Swaps in a minibinder against the ribonuclease P protein component

The target, the ribonuclease P protein component from Caulobacteraceae, presents a surface where arginines and lysines lie among hydrophobic side chains and exposed backbone. A binder has to accommodate the positive charge, cover the nonpolar surface and find partners for the backbone groups, all in one pose. Every structure and outcome here is a computed prediction, untested by experiment.

Target sequence: MTRIERLTSRPQFLAAAKGMSEARGGVVVQRRDRGDGDPLIGVGFTATRKVGGAVIRNRAKRRLREAARLLIPELGRPGSDYVLIARMGTVDRAWPRLLDDVKWALTRLATPRPPRPDAPVGPSASPAP

Starting binder, a minibinder of 92 residues: EKEKEKEKENDKLAEKMEKKIEKLAKKAGVDLEPEFVDVEVDEDEDGEPWFNVYFEVKGVFFVSVYIGMDEDSEENKKLIADAIKRVKKKLQ

Predicted structure:
């Protein structure tokens, strides 16, 4: 069973922000492969101030935390960190729609991206078999 | 009660940082209205704070950055400048 842990530090959030992102309805989801060989999945939650005051922002983050609890075990990529960002529509979005937003974004982020085109390396080494 | 006092302090810090970011954007030649920048104070498990900074124009989310509380740090300036470059590129 894949371990899922909360992201709690600025460096973790900063690194995830440099990864891939998908915006869907009431959420933005960011994903970064850590590249550290650990299958653990990290999940962090933030909210823009446009969501509202602290009570409203905490409620929005709780909604996203519950959605992640339900969806990350099956849709999260092992070895990735995710950040879910609440936006101005998060609190008022009907639960089934918010859940679909998160599911859609996670599904999109689970698809491998094409690697960057690399110039062929002119080998001084033997060709692969 | 103490949470309400902390929220007020954090809102003041966030507004101050928003103004600083607006100045940096103007210096970089990027025309950002104040409402395009959104700042929130967050904290780690030990209660150490940082700023979450978001850039969103006309409902389009561009980037987020996460910067330390030291307004004058070179790291903060670099992270904000890089974010502003990314926003400028997306607006083109």
């Amino acid at each position: 069973m894949t371990r899922i842990e909360r992201l709690t530090s600025r460096p973790q959030f900063l690194a995830a922000a440099k990864g891939m992102s998908e915006a869907r309805g009431g959420v933005v989801v960011q994903r970064r492969d850590r590249g550290d060989g650990d299958p653990l999945i990290g999940v962090g939650f933030t909210a823009t101030r446009k969501v509202g005051g602290a009570v409203i922002r905490n409620r929005a983050k709780r909604r996203l935390r519950e959605a992640a609890r339900l969806l990350i075990p099956e849709l999260g990529r092992p070895g990735s960190d995710y950040v879910l960002i609440a936006r101005m529509g998060t609190v008022d979005r009907a639960w089934p729609r918010l859940l679909d937003d998160v599911k859609w974004a996670l599904t999109r982020l689970a698809t491998p991206r094409p690697p960057r085109p690399d110039a062929p390396v002119g080998p001084s080494a033997s060709p692969a078999p | 009660e103490k949470e309400k006092e902390k929220e007020k302090e954090n809102d003041k810090l966030a507004e101050k940082m928003e103004k600083k970011i607006e100045k940096l954007a103007k210096k970089a030649g990027v025309d950002l209205e104040p409402e395009f920048v959104d700042v929130e104070v967050d904290e780690d498990e030990d209660g150490e704070p940082w700023f979450n900074v978001y850039f969103e124009v006309k409902g389009v989310f561009f980037v987020s950055v996460y910067i330390g509380m030291d307004e004058d740090s070179e790291e903060n300036k670099k992270l904000i400048a890089d974010a502003i470059k990314r926003v400028k590129k997306k607006l083109q």

Each design makes one swap in the best design so far, initially the starting binder, and is compared with it.

Design 1. Tyr66→Trp changes a residue in the binder's third strand that lies against target Phe13, Leu14 and Ala17 and hydrogen-bonds through its backbone to Arg10. The predicted effect on binding is strongly unfavorable. The model cannot place this variant on the target reliably, so its contacts are unknown. The larger indole may not fit where the tyrosine ring sits. Tyr66 stays.

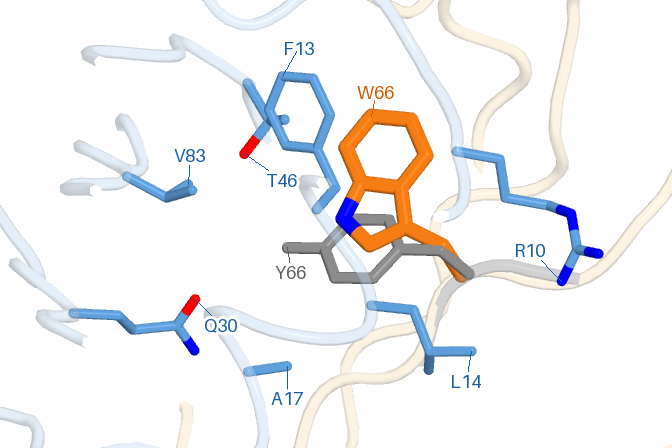
Tyr66→Trp, laid onto the earlier design's pose near target Arg10, Phe13, Leu14 and Ala17, with the old side chain gray, the new one orange and target residues blue. Each close-up shows one of several predicted models, with close polar atoms joined by dashes; the description keeps to bonds found in a majority of the models.

Design 2. Tyr54→Val, in the second strand, replaces a residue that hydrogen-bonds to target Thr46 and rests on Ala47, Thr48 and Ile85. The complex is predicted to form far less readily. Valine reaches only Thr48, and new contacts elsewhere, including a salt bridge from binder Asp11 to target Arg57, do not compensate. The site probably needs tyrosine's reach and hydroxyl, and the swap is dropped.

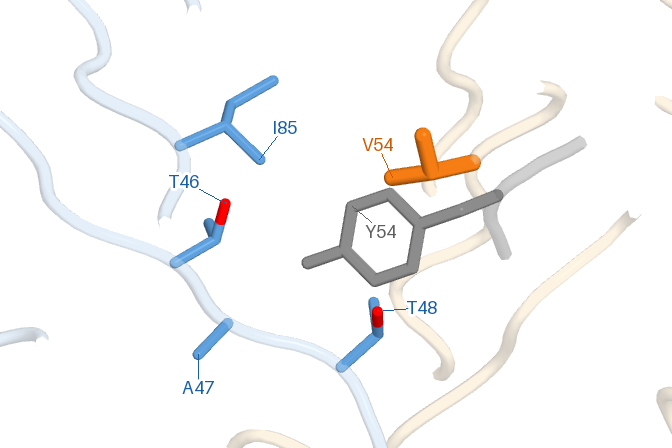
Tyr54→Val with target Thr46, Ala47, Thr48 and Ile85.

Design 3. Leu79→Met alters a side chain in the second helix that sits against target Leu14. Introducing it sharply decreases predicted affinity. Methionine still meets Leu14, but the salt bridge between binder Glu75 and target Arg10 disappears. Branched leucine may seat this helix more firmly than a flexible, straight chain can. Leu79 stays.

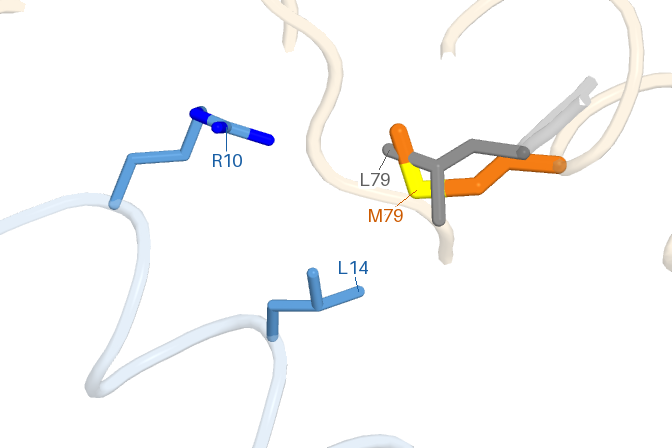
Leu79→Met with target Arg10 and Leu14.

Design 4. Ile67→Pro falls in the third strand, at a residue that only grazes target Arg10. The variant's modelled engagement with the target fades greatly. Proline grazes Arg10 too, so the contacts do not explain the result. Lacking a backbone NH, proline plausibly distorts the strand that carries binder Tyr66. It is not kept.

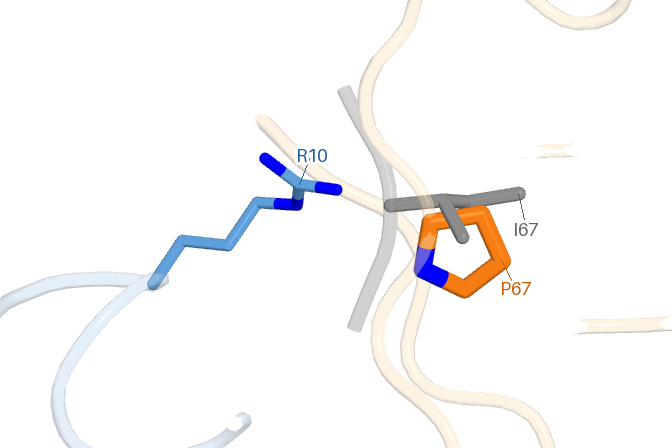
Ile67→Pro with target Arg10.

Design 5. Glu40→Asn shortens and neutralizes a first-strand side chain that only brushes target Ala47, Thr48, Arg49, Arg57 and Lys61. The predicted consequence for complex formation is a gain. Asn40 hydrogen-bonds to the backbone of Ala47 and lies against Arg49 and Arg57. Binder Asn52 also gains a hydrogen bond to target Thr46, and binder Phe62 meets target Thr48. A short amide, able to donate a hydrogen bond, seems to suit this exposed backbone. This becomes the best design so far.

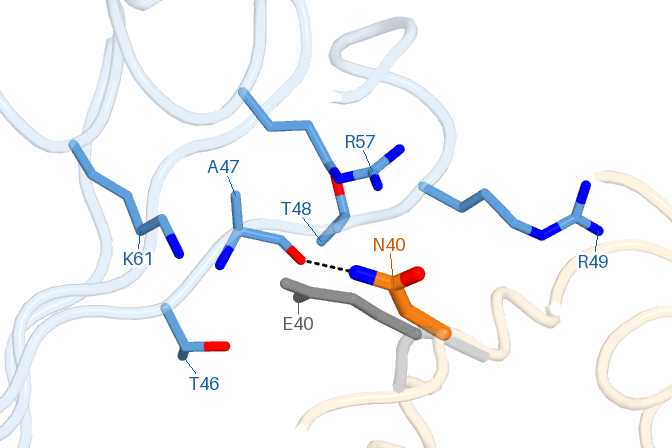
Glu40→Asn with target Ala47, Thr48, Arg49, Arg57 and Lys61.

Design 6. Glu7→Gln removes a charge from the first helix, where the glutamate hydrogen-bonds to the backbone of target Ala54. It renders the binder neither more nor less potent in predicted binding. Glutamine rests on Ala54 without that bond, while binder Glu15 picks up a salt bridge to target Arg49. The lost bond seems either minor or offset. Glu7 stays.

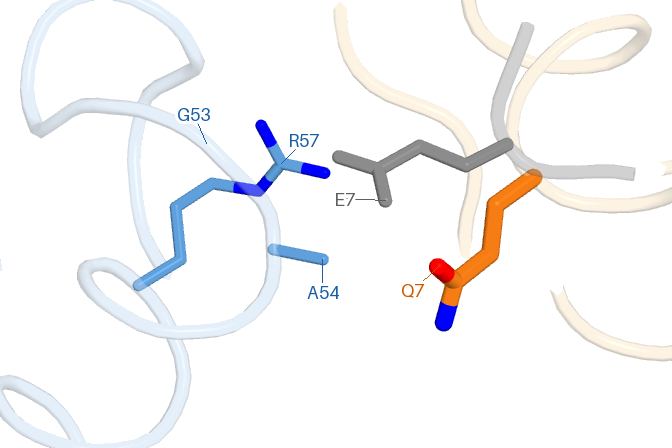
Glu7→Gln with target Gly53, Ala54 and Arg57.

Design 7. Asp42→Glu lengthens an acid in the first strand that makes only glancing contact with target Thr46. The computed call on binding is neutral. Glu42 reaches target Lys61 to form a salt bridge, and binder Tyr66 settles against target Arg10, but binder Phe62 leaves target Thr48. An ion pair between flexible side chains may gain little over their contact with water. The swap is not carried forward.

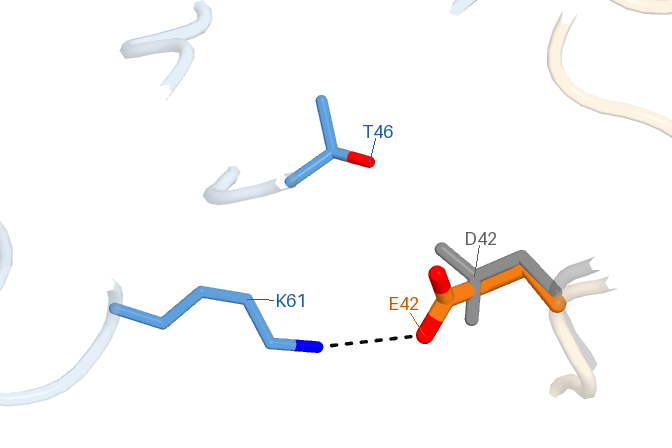
Asp42→Glu with target Thr46 and Lys61.

Design 8. Glu15→Met makes a first-helix position hydrophobic. In the best design so far, this glutamate only skims target Arg49. Upon the swap, the complex is expected to form about as readily. Methionine skims Arg49 in the same way, with small shifts in packing elsewhere, and apparently finds little nonpolar surface to cover. Glu15 stays.

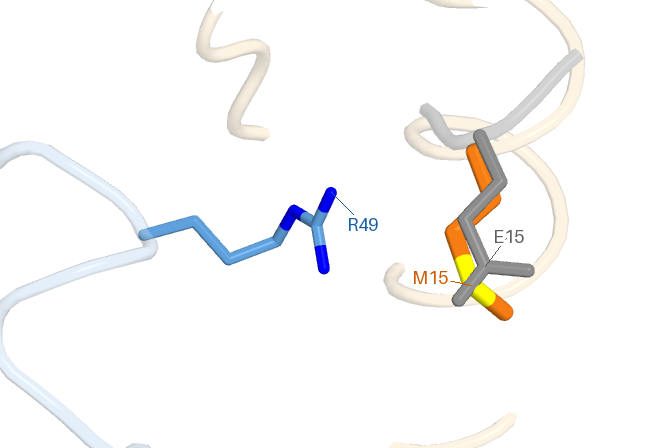
Glu15→Met with target Arg49.

Design 9. Tyr66→Leu puts a smaller aliphatic side chain in place of the ring that covers target Phe13, Leu14 and Ala17, at the residue whose backbone bonds to Arg10. Predicted affinity decreases steeply. Leucine holds Phe13 and Leu14 but loses Ala17 and the backbone bond, and binder Glu75 loses its salt bridge to target Arg10. Together with the tryptophan result, this suggests that the patch needs tyrosine's size and shape as well as hydrophobicity. Tyr66 remains.

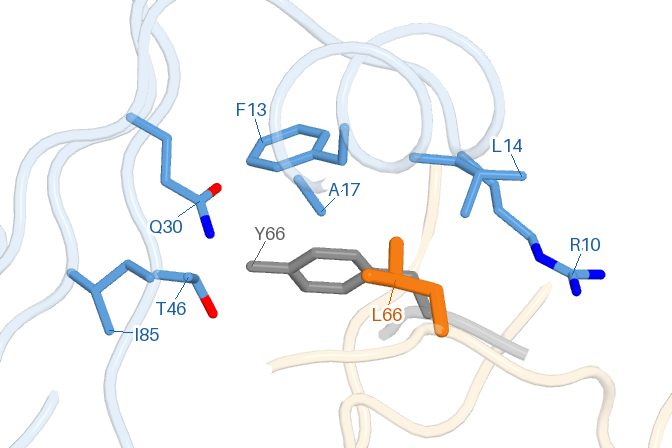
Tyr66→Leu with target Arg10, Phe13, Leu14 and Ala17.

Design 10. Asp46→Lys reverses the charge of a binder loop residue that has no lasting contact with the target. Predicted engagement intensifies. Lys46 makes no lasting contact either, and the changes come elsewhere. Binder Arg86 hydrogen-bonds to the backbone of target Ala17, binder Glu15 pairs with target Arg49, and binder Tyr66 leans on target Arg10. Meanwhile, binder Ala14 and Asn40 leave Arg49, and binder Asn52 loses its bond to target Thr46.

The effect appears indirect and its cause is uncertain, though lysine may ease repulsion within this acidic loop. This is now the best design so far, carrying Asn40 and Lys46.

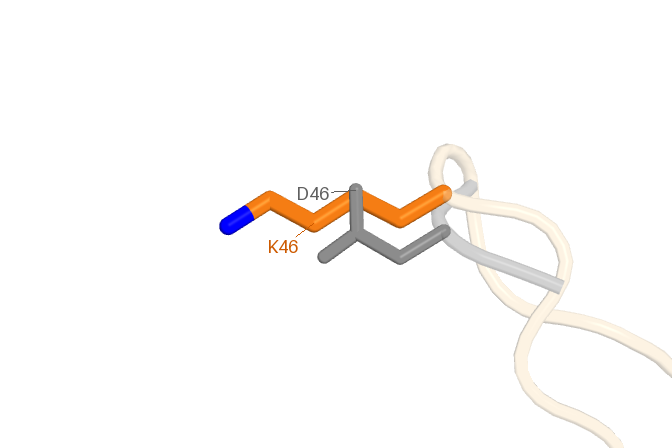
Asp46→Lys, with no target residue close enough to be drawn.

Design 11. Glu15→Ala trims the first-helix glutamate, which now forms a salt bridge with target Arg49. The model shows essentially no difference in complex formation. Alanine scarcely reaches Arg49, but binder Ala14 and Asn40 return to it, with Asn40 leaving target Arg57. As with methionine, the acid seems dispensable, perhaps because other binder residues also engage Arg49. The swap is not adopted.

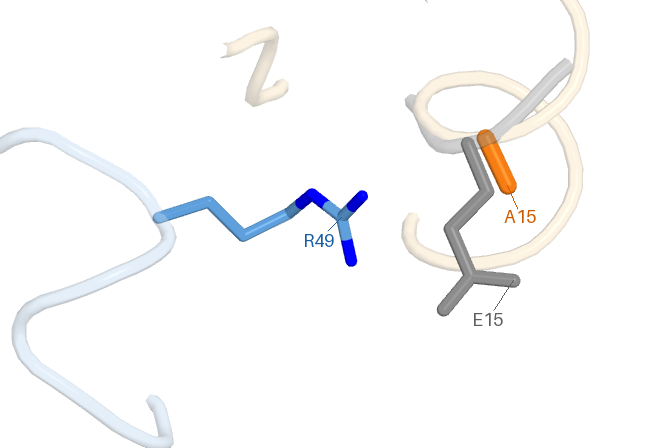
Glu15→Ala with target Arg49.

Design 12. Glu7→Asn shortens and neutralizes the first-helix residue that at this stage simply rests on target Ala54. It leaves the binder about equally potent in predicted binding. Asparagine rests on Ala54 as well, and the salt bridge from binder Glu15 to target Arg49 lapses. Since both amides are tolerated, position 7 appears not to depend on charge or exact length. Glu7 is retained.

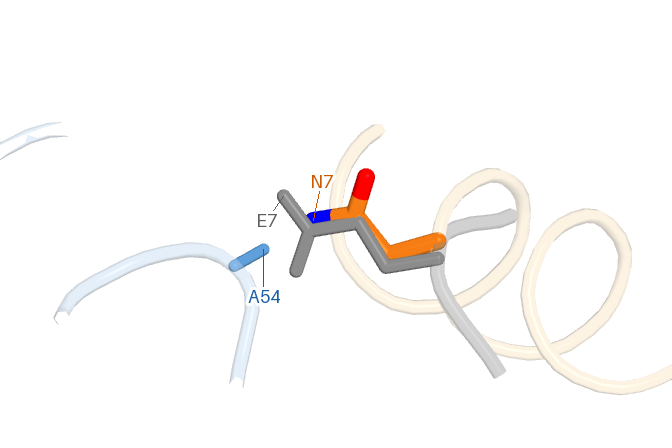
Glu7→Asn with target Ala54.

Design 13. Val39→Ala shrinks a first-strand residue whose backbone hydrogen-bonds to target Arg49. Evaluated for predicted binding, it comes out strongly unfavorable. The backbone bond survives, but binder Asp38 loses its salt bridge to target Lys50, binder Asn40 leaves target Arg57, and binder Glu15 no longer pairs with Arg49. Valine favors strand conformations and probably braces this segment so that its neighbors line up with the target. Val39 stays.

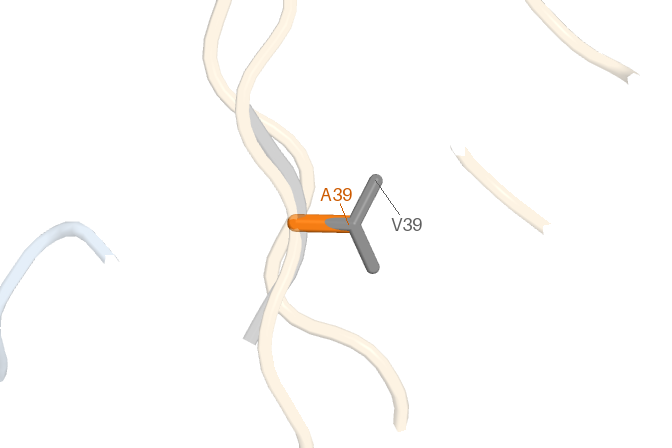
Val39→Ala, with no target residue near enough to be shown.

Design 14. Asp38→Leu replaces a first-strand acid that lies against target Thr48 and Arg49, hydrogen-bonds to the backbone of Arg49 and Lys50, and forms a salt bridge with Lys50. The modelled complex forms much less readily. Leucine touches Thr48 and Lys50 but makes none of the polar bonds, and a regained bond from binder Asn52 to target Thr46 does not make up for them. The carboxylate likely serves both as an acceptor for backbone NH groups and as a counter-charge. Asp38 stays.

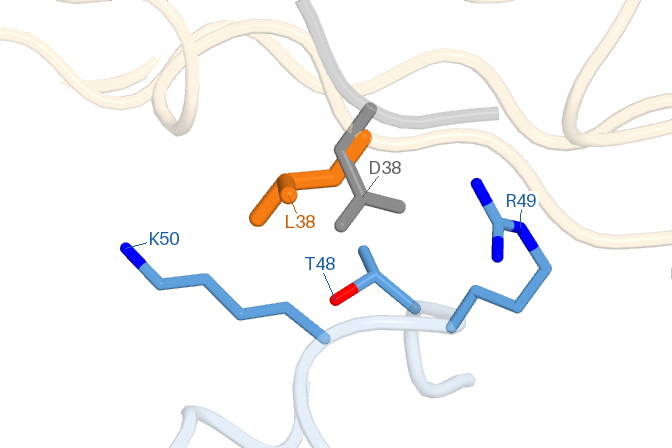
Asp38→Leu with target Thr48, Arg49 and Lys50.

Design 15. Leu79→Arg brings a positive charge to the second-helix position that contacts target Leu14. Introducing it greatly decreases expected affinity. No dependable pose emerges, so there are no contacts to interpret. A charge beside Leu14 and near target Arg10 is plausibly costly, and the methionine result suggests that leucine's shape matters too. The swap is dropped.

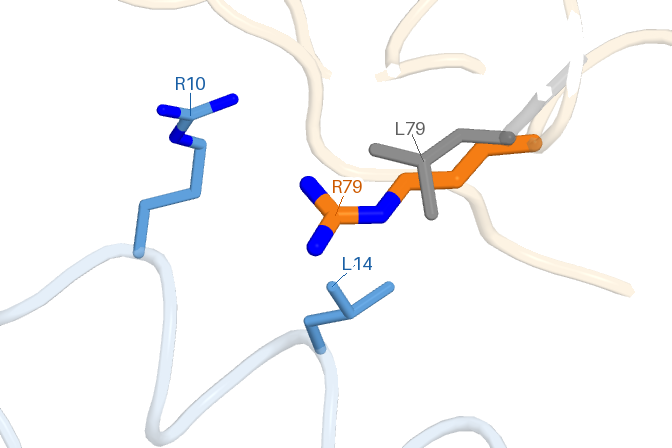
Leu79→Arg with target Arg10 and Leu14.

Design 16. Glu35→Pro stiffens a binder loop at a residue whose backbone hydrogen-bonds to target Lys50. Computed engagement remains about steady. Proline has no persistent contact with the target, and binder Asp38 now lies against Lys50 without the salt bridge. A loop may absorb proline more easily than a strand does. The result also hints that Asp38 matters more for its bonds to the target backbone than for that ion pair. Glu35 stays.

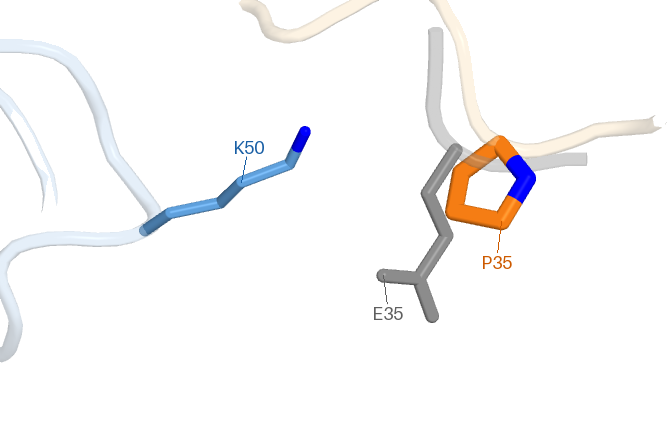
Glu35→Pro with target Lys50.

Design 17. Asn40→Asp puts a charge on the first-strand residue that hydrogen-bonds to the backbone of target Ala47 and rests on Arg57. The predicted consequence for complex formation is a loss. Aspartate forms a salt bridge with Arg57 and touches Arg49, but the Ala47 bond is gone, as is the bond from binder Arg86 to target Ala17. Aspartate and the original glutamate both lack asparagine's side-chain hydrogen-bond donor, which likely counts for more here than charge pairing. Asn40 stays.

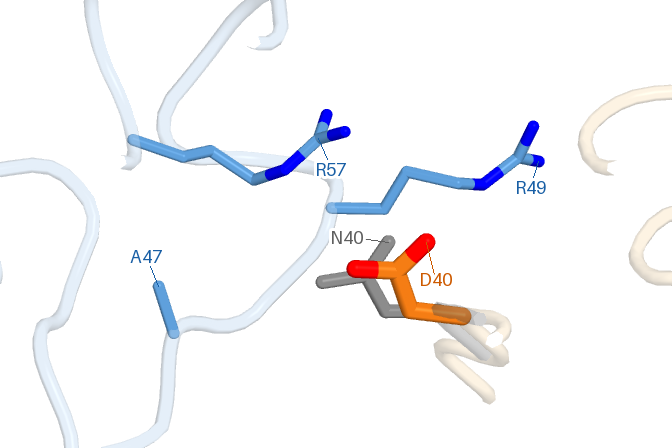
Asn40→Asp with target Ala47, Arg49 and Arg57.

The overall best is design 10, which combines Glu40→Asn and Asp46→Lys. It is predicted to bind far better than the starting binder, and its interface is modelled with confidence.

Final binder: EKEKEKEKENDKLAEKMEKKIEKLAKKAGVDLEPEFVDVNVDEDEKGEPWFNVYFEVKGVFFVSVYIGMDEDSEENKKLIADAIKRVKKKLQ

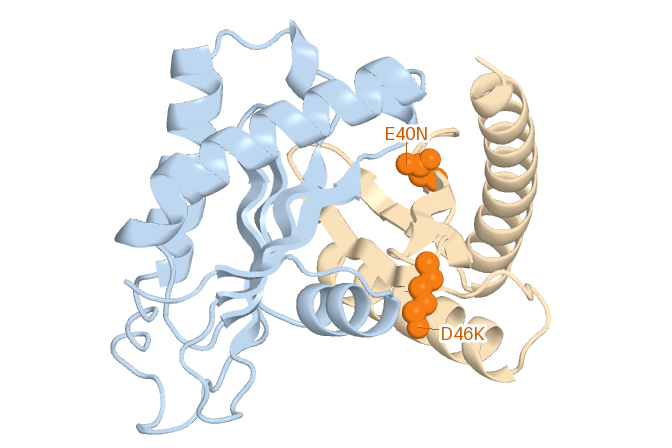
The whole final complex, with the target pale blue, the binder pale orange and the side chains that differ from the start as orange spheres.

Against this target, the predictions favor closely fitted side chains on the nonpolar surfaces: binder Tyr66 over target Phe13, Leu14 and Ala17, binder Leu79 against Leu14, and binder Tyr54 spanning target Thr46 to Thr48 and Ile85. Along the target backbone from Ala47 to Lys50, they favor short polar side chains, an acid at binder position 38 and an amide at 40, with valine between them. They also favor lysine over aspartate at position 46, for reasons that remain unclear. Binder Trp50 on target Arg10 and Phe13, and binder Phe62 on target Val28 and Ile85, add to the modelled interface but are untested.

Binder positions 7, 15, 35 and 42 tolerate the swaps tried. The predictions argue against resizing either tyrosine, putting methionine or arginine at 79, making 38 hydrophobic, trimming 39 or placing proline at 67. Although the target is basic, they do not favor adding an acid at the expense of a hydrogen bond to its backbone.